Minibinder substitutions against pyridoxamine 5'-phosphate oxidase

This site on pyridoxamine 5'-phosphate oxidase from Actinomycetes posed a mixed chemical problem: a helical binder had to cover small and branched hydrophobic side chains while satisfying nearby charges and exposed backbone polar groups. All structures and outcomes here were computed, and none came from an experiment.

Target sequence: MTAARDLKELSEAEALRRLASVPFGRVVFTLHALPAVRPVNHVVADGRVVIRTNPGTVLSKEVAPAAAVVAFEADDLDPYERLGWSVIVTGIARPVTDQEEAERFKKLLQPWVQGGMDQVISIQPEIVNGFELVPLDDAS

Starting binder, 68 residues: GFSDEEVEEVVRILREEGDEAAFRRLKSFASEEEWREFRARLIERYERGEVSLSLVIRVQLLIARLAS

Backbone model:
Amino acid sequence: MTAARDLKELSEAEALRRLASVPFGRVVFTLHALPAVRPVNHVVADGRVVIRTNPGTVLSKEVAPAAAVVAFEADDLDPYERLGWSVIVTGIARPVTDQEEAERFKKLLQPWVQGGMDQVISIQPEIVNGFELVPLDDAS
Amino acid sequence: GFSDEEVEEVVRILREEGDEAAFRRLKSFASEEEWREFRARLIERYERGEVSLSLVIRVQLLIARLAS
Repeated sequence: MTAARDLKELSEAEALRRLASVPFGRVVFTLHALPAVRPVNHVVADGRVVIRTNPGTVLSKEVAPAAAVVAFEADDLDPYERLGWSVIVTGIARPVTDQEEAERFKKLLQPWVQGGMDQVISIQPEIVNGFELVPLDDAS
Repeated sequence: GFSDEEVEEVVRILREEGDEAAFRRLKSFASEEEWREFRARLIERYERGEVSLSLVIRVQLLIARLAS
């Protein structure tokens, strides 16, 4: 018999702490009138989701010239235990143009592949939604 | 670049006439690069509390159609 779970809505502060606890998520953006999704490494710093991408990617080309609205999703869902959390942020993505700030974030965001000039993008959260799957109270 | 008056015109058209009228007005402006600049102007207005985030998203989707 599969154990049922409760769904608990996370506060914004709780949701942002969950985002900070995992090393990568997915950025969702609009590309030529279609939704696009790309896995990216991230950190949460200064109240923002900060990502690193290569110049010339479609993500960088869409966001680096000017601010855009994007979504960012991360989760840690255990399909075996049926516990965990998911968080979606809708926010404003901008290039990080201050050189000292960009270099600081690059140190926090270790690339998985070698090469290239790197673009740092910050996402200022505007809408934060999160949920957590928790055990039922009466099951204990 | 885009003047405040041009931004206000598109905002008014969206609110009063709808997305297709706004699409035609945006199409008359310029290139893809200028539409992205327009998007950034609207985001600044959202950050000042002058327009809603949903309005910015509507324009972002219209610009994506223009660029396709």

Binder helix 3 initially lay along target Glu62, Ala66 to Ala68, Ile92, Arg94 and Glu126, while helix 4 met target Ala33, Val69 and Ile127. Each design was made from, and compared with, the template, meaning the best binder so far. All substitutions were in the binder.

Design 1. Together, p.Arg36Pro, p.Gln60His, p.Leu61Met and p.Ala64Gly were predicted to be severely damaging. Binder Arg36 had formed a salt bridge with target Glu62, Gln60 had hydrogen-bonded to the target Val69 backbone, and Ala64 had rested against target Ala33. The variant could not be placed reliably. Proline and glycine may have weakened the helices, but neither was tested alone.

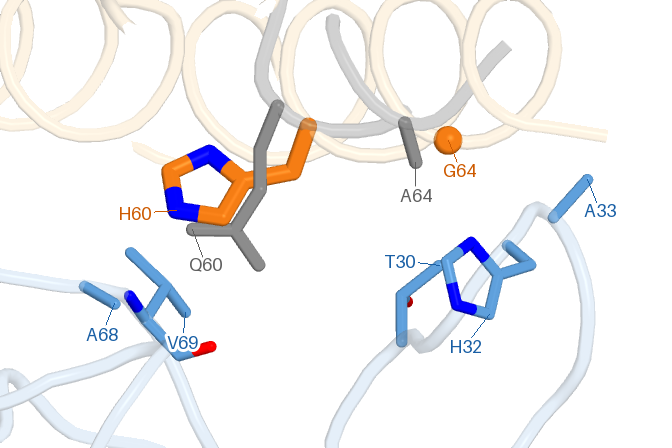
p.Gln60His and p.Ala64Gly near target Ala33 and Val69, with old side chains gray, new ones orange and target residues blue. Throughout, dashed lines are the polar contacts of just the one model drawn; the text follows the consensus of the predictions, so the two can differ.

Design 2. The set p.Arg39Leu, p.Leu53Ile, p.Val56Trp and p.Ser68Ala was also predicted to be highly damaging, leaving the binding geometry uncertain. Leucine could not reproduce binder Arg39's hydrogen bonds to the backbone of target Glu62, Ala66 and Ala67. A bulky tryptophan beside target Val69 was another possible cause.

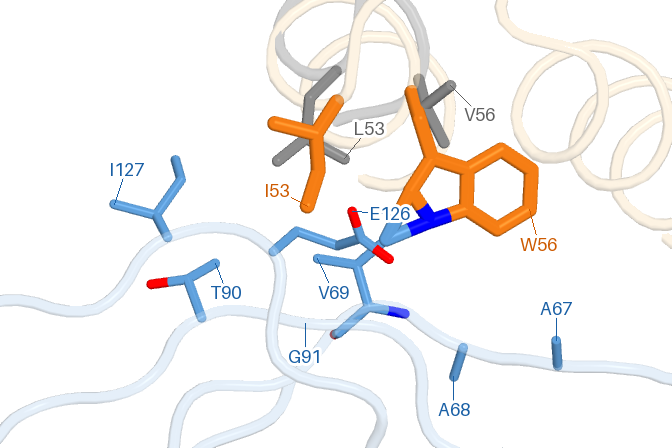
p.Leu53Ile and p.Val56Trp beside target Val69, Glu126 and Ile127.

Design 3. Pairing p.Ala40Lys with p.Tyr46Met was predicted to be damaging, and gave no dependable complex. Binder Tyr46 had covered target Ile92 and hydrogen-bonded to Glu126, and methionine offered neither ring nor hydroxyl. Lysine also added bulk where alanine had only grazed target Ala66 and Ala67.

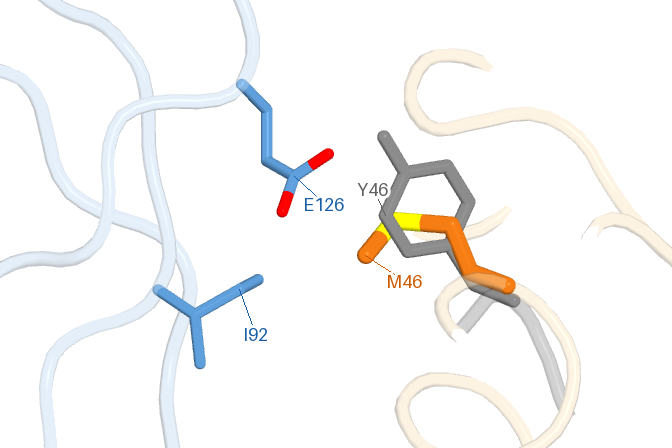
p.Tyr46Met beside target Ile92 and Glu126.

Design 4. The pair p.Arg36Tyr and p.Ala40Gly was predicted to be advantageous and became the template. Binder position 36 traded its salt bridge with target Glu62 for packing against target Pro65, while Gly40 just brushed target Ala66. Aromatic rings often sit well on proline, and glycine may have allowed a closer approach, but their contributions were not separated.

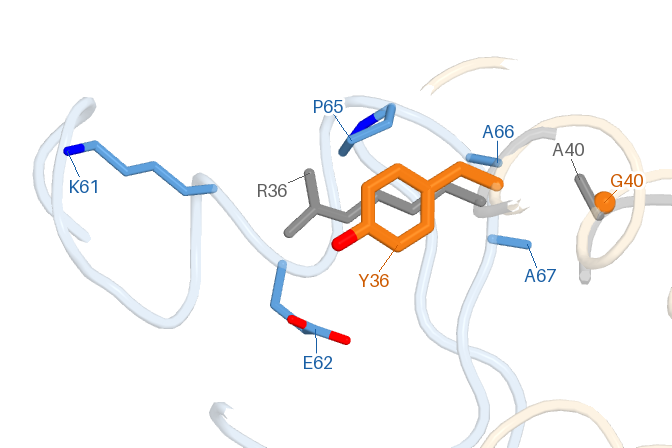
p.Arg36Tyr and p.Ala40Gly near target Glu62, Pro65 and Ala66.

Design 5. On its own, p.Ile57Tyr was predicted to be advantageous, and it was carried forward. Tyrosine lay against target Val69 as isoleucine had. Around it, binder Val56 gained packing with Val69, Leu53 reached target Glu126, and Gln60 hydrogen-bonded to target Thr30. The larger side chain probably helped seat helix 4.

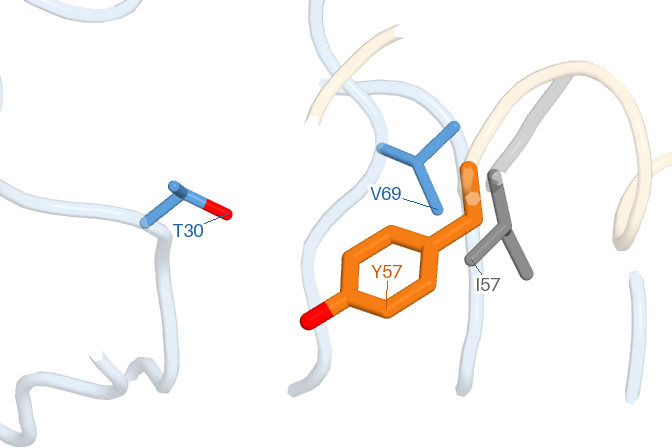
p.Ile57Tyr beside target Thr30 and Val69.

Design 6. The single substitution p.Arg39Val was predicted to be damaging. Arginine's backbone hydrogen bonds, salt bridge with target Glu62 and packing on target Ala68 gave way to a faint contact with Ala67. Binder Tyr36 shifted from target Pro65 to Ser60, and binder Gln60 lost target Thr30. A long hydrogen-bond donor appeared to anchor the wider interface.

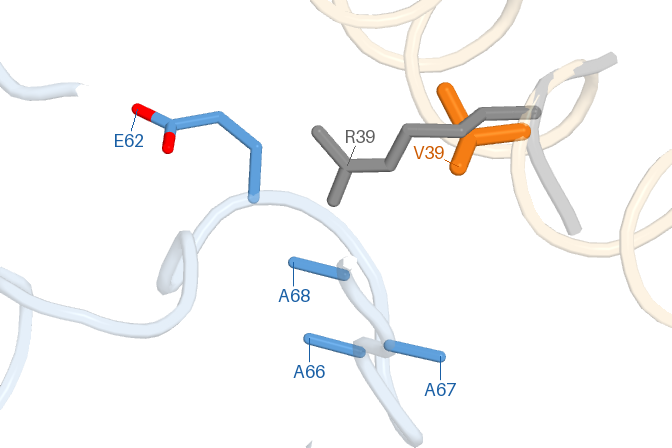
p.Arg39Val near target Glu62, Ala66, Ala67 and Ala68.

Design 7. Combining p.Arg39Ile, p.Ile43Trp, p.Tyr46Thr and p.Glu47Asp was predicted to be severely damaging, and no credible placement emerged. Besides removing binder Arg39 and Tyr46, it enlarged the residue fitted against target Ala67, Ala68 and Ile92, and shortened the acid paired with target Arg94. Any of these could have contributed.

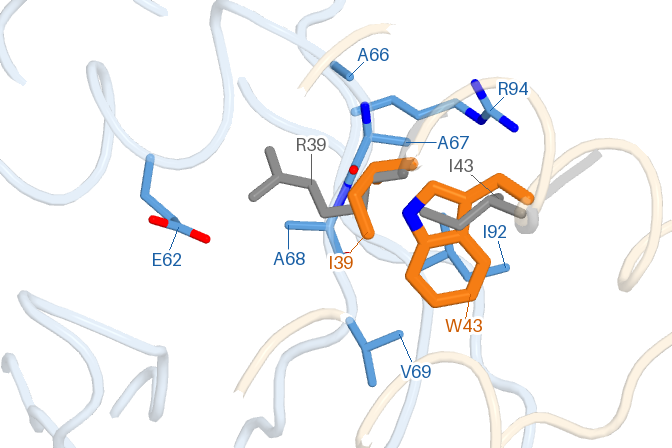
p.Ile43Trp and p.Arg39Ile laid onto the template's pose, near target Glu62, Ala67, Ala68 and Ile92.

Design 8. By itself, p.Tyr46Leu was predicted to be damaging. Leucine still touched target Ile92 but lost both the packing and the hydrogen bond with target Glu126. Hydrophobic character alone seemed insufficient here.

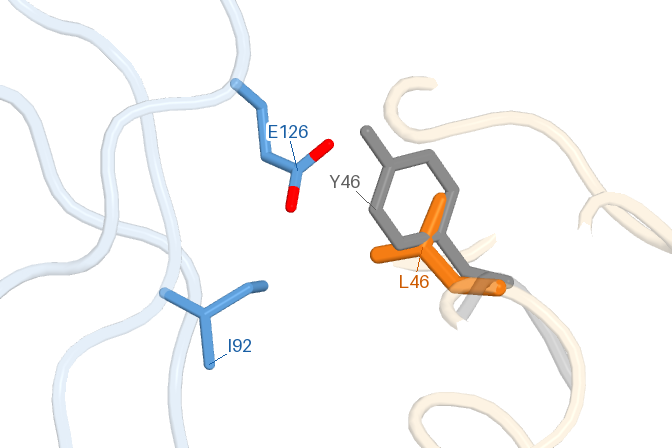
p.Tyr46Leu beside target Ile92 and Glu126.

Design 9. The group p.Asp19Glu, p.Ala30Gly, p.Val59Ile and p.Leu61Val was predicted to be advantageous and supplied the next template. Binder Leu61 had only skimmed target Thr30 and Ala33, whereas the shorter valine packed against Ala33. The other positions had no persistent target contact before or after. A closer fit at 61 was plausible, but effects within the binder could not be excluded.

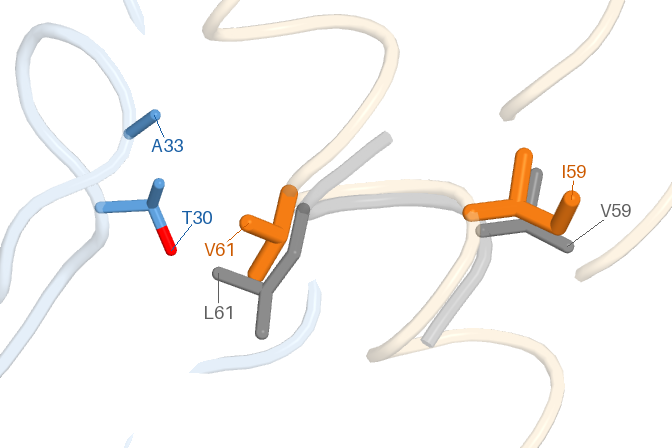
p.Leu61Val and p.Val59Ile, with target Thr30 and Ala33.

Design 10. With p.Leu55Ser, p.Tyr46Phe was predicted to be tolerated, performing about as well as the template, which was kept. Phenylalanine lost the hydrogen bond to target Glu126 but packed against both Glu126 and Ile92, while binder position 55 stayed off the interface. This suggested that the ring mattered more than its hydroxyl.

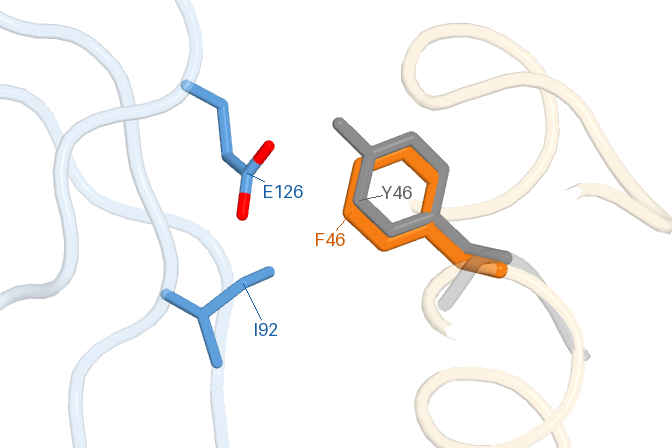
p.Tyr46Phe beside target Ile92 and Glu126.

Design 11. Made together, p.Tyr46Lys, p.Glu47Asp, p.Val56Ile and p.Tyr57Phe were predicted to be strongly damaging. Binder Lys46 formed a salt bridge with target Glu126, Asp47 kept the one with target Arg94, and positions 56 and 57 still met target Val69. Although the ring at 46 was gone and binder Arg39 slipped off target Ala68, the contacts did not explain so large a decline.

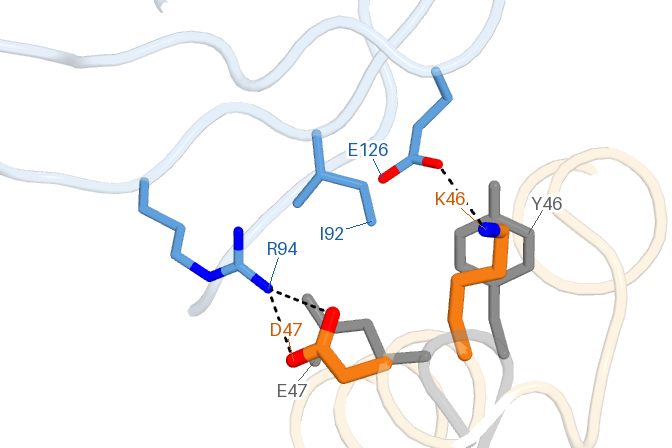
p.Tyr46Lys and p.Glu47Asp near target Ile92, Arg94 and Glu126.

Design 12. The pairing of p.Tyr46Ala and p.Gln60His was predicted to be very damaging. Binder Ala46 no longer held any steady contact with the target. His60 kept glutamine's packing and its hydrogen bond to the target Val69 backbone, but lost target Thr30, which bonded to binder Tyr57 instead. The missing ring at 46 was a likely contributor, though it was not isolated.

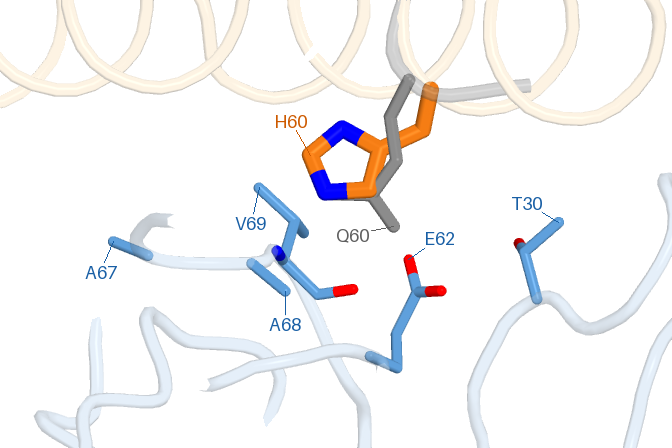
p.Gln60His near target Thr30, Ala68 and Val69.

Design 13. Alongside p.Asp4Glu, p.Tyr46Phe was predicted to be tolerated, with no clear gain or loss, so the template stood. Binder position 4 lay away from the interface. As in design 10, phenylalanine covered target Ile92 and Glu126 and binder Leu53 reached target Ile127, perhaps offsetting the lost hydrogen bond.

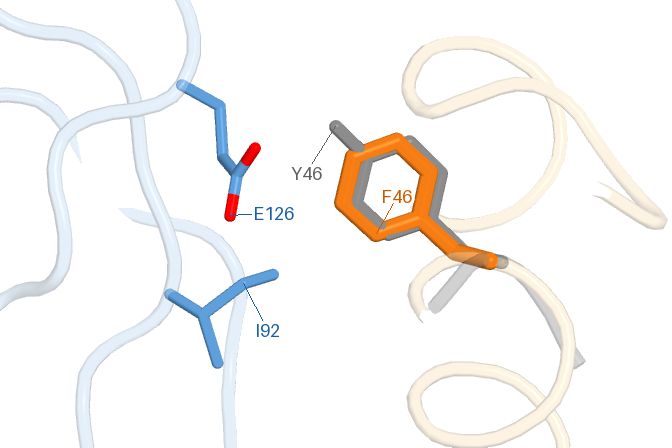
p.Tyr46Phe with target Ile92 and Glu126.

Design 14. Jointly, p.Arg39Ile, p.Ile43Phe, p.Glu47Leu and p.Gln60Phe were predicted to be severely damaging, with no trustworthy bound arrangement. Hydrophobic side chains replaced the binder residues that had bonded to the target backbone, Thr30 and Arg94. Leaving those polar groups without partners was probably costly, and the ring at 43 may have added crowding.

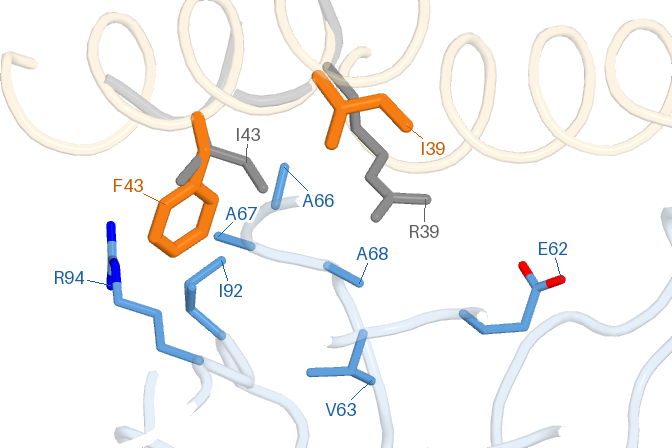
p.Ile43Phe and p.Arg39Ile laid onto the template's pose, near target Glu62, Ala67, Ala68 and Ile92.

Design 15. Tested alone, p.Tyr46Lys was predicted to be damaging. Lysine packed against target Glu126 and replaced the hydrogen bond with a salt bridge, while binder Ile43 lost target Ala68. Complementary charge apparently did not make up for a flat, rigid ring.

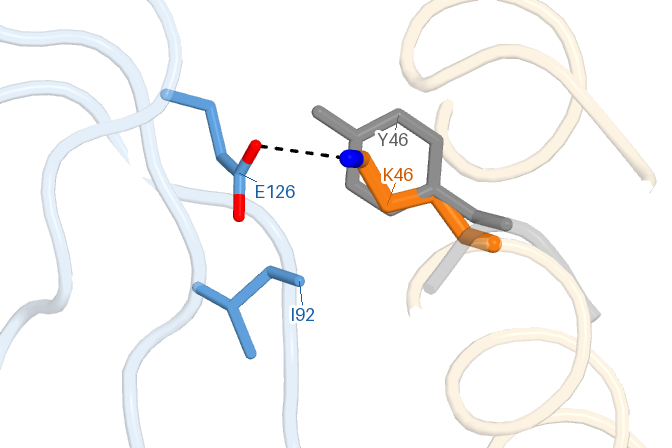
p.Tyr46Lys beside target Ile92 and Glu126.

Design 16. The combination p.Tyr36Trp, p.Ile43Val, p.Gln60Tyr and p.Val61Leu was predicted to be highly damaging, and its placement was unresolved. It altered the binder side chains packed against target Pro65, Ile92 and Ala33, and removed the amide that had bridged target Thr30 and the Val69 backbone. No single cause could be assigned.

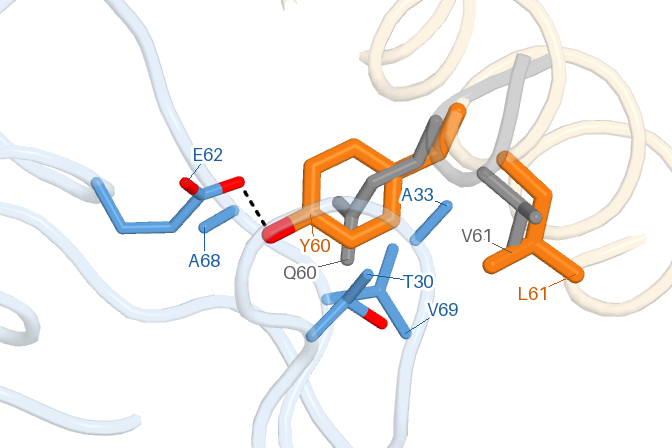
p.Gln60Tyr and p.Val61Leu near target Thr30, Ala33 and Val69.

The best binder overall was design 9, which accumulated the substitutions of designs 4, 5 and 9. It was predicted to be far better than the start, and its interface was modelled with confidence.

Final sequence: GFSDEEVEEVVRILREEGEEAAFRRLKSFGSEEEWYEFRGRLIERYERGEVSLSLVYRIQVLIARLAS

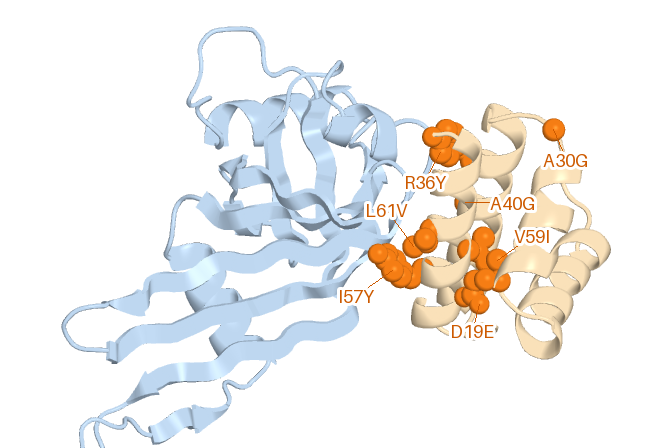
The final complex, with the target pale blue, the binder pale orange and side chains differing from the start as orange spheres.

On binder helix 3, the predictions favored arginine at 39, donating hydrogen bonds to the target backbone at Glu62, Ala66 and Ala67, and an aromatic ring at 46 against target Glu126, either tyrosine or phenylalanine. Tyrosine at 36 on target Pro65 was favored together with glycine at 40. On helix 4, they favored tyrosine at 57, covering target Val69 with binder Leu53 and Val56. Valine at 61 against target Ala33 arrived as part of a favorable group.

The best design also retained Ile43 against target Ala67, Ala68 and Ile92, Glu47 paired with target Arg94, and Gln60 bonded to target Thr30 and the Val69 backbone. These were changed only in combinations, so their individual importance remained uncertain. The predictions argued against aliphatic replacements at 39, non-aromatic residues at 46 even when they offered a salt bridge, and replacing several polar anchors with hydrophobic side chains at once.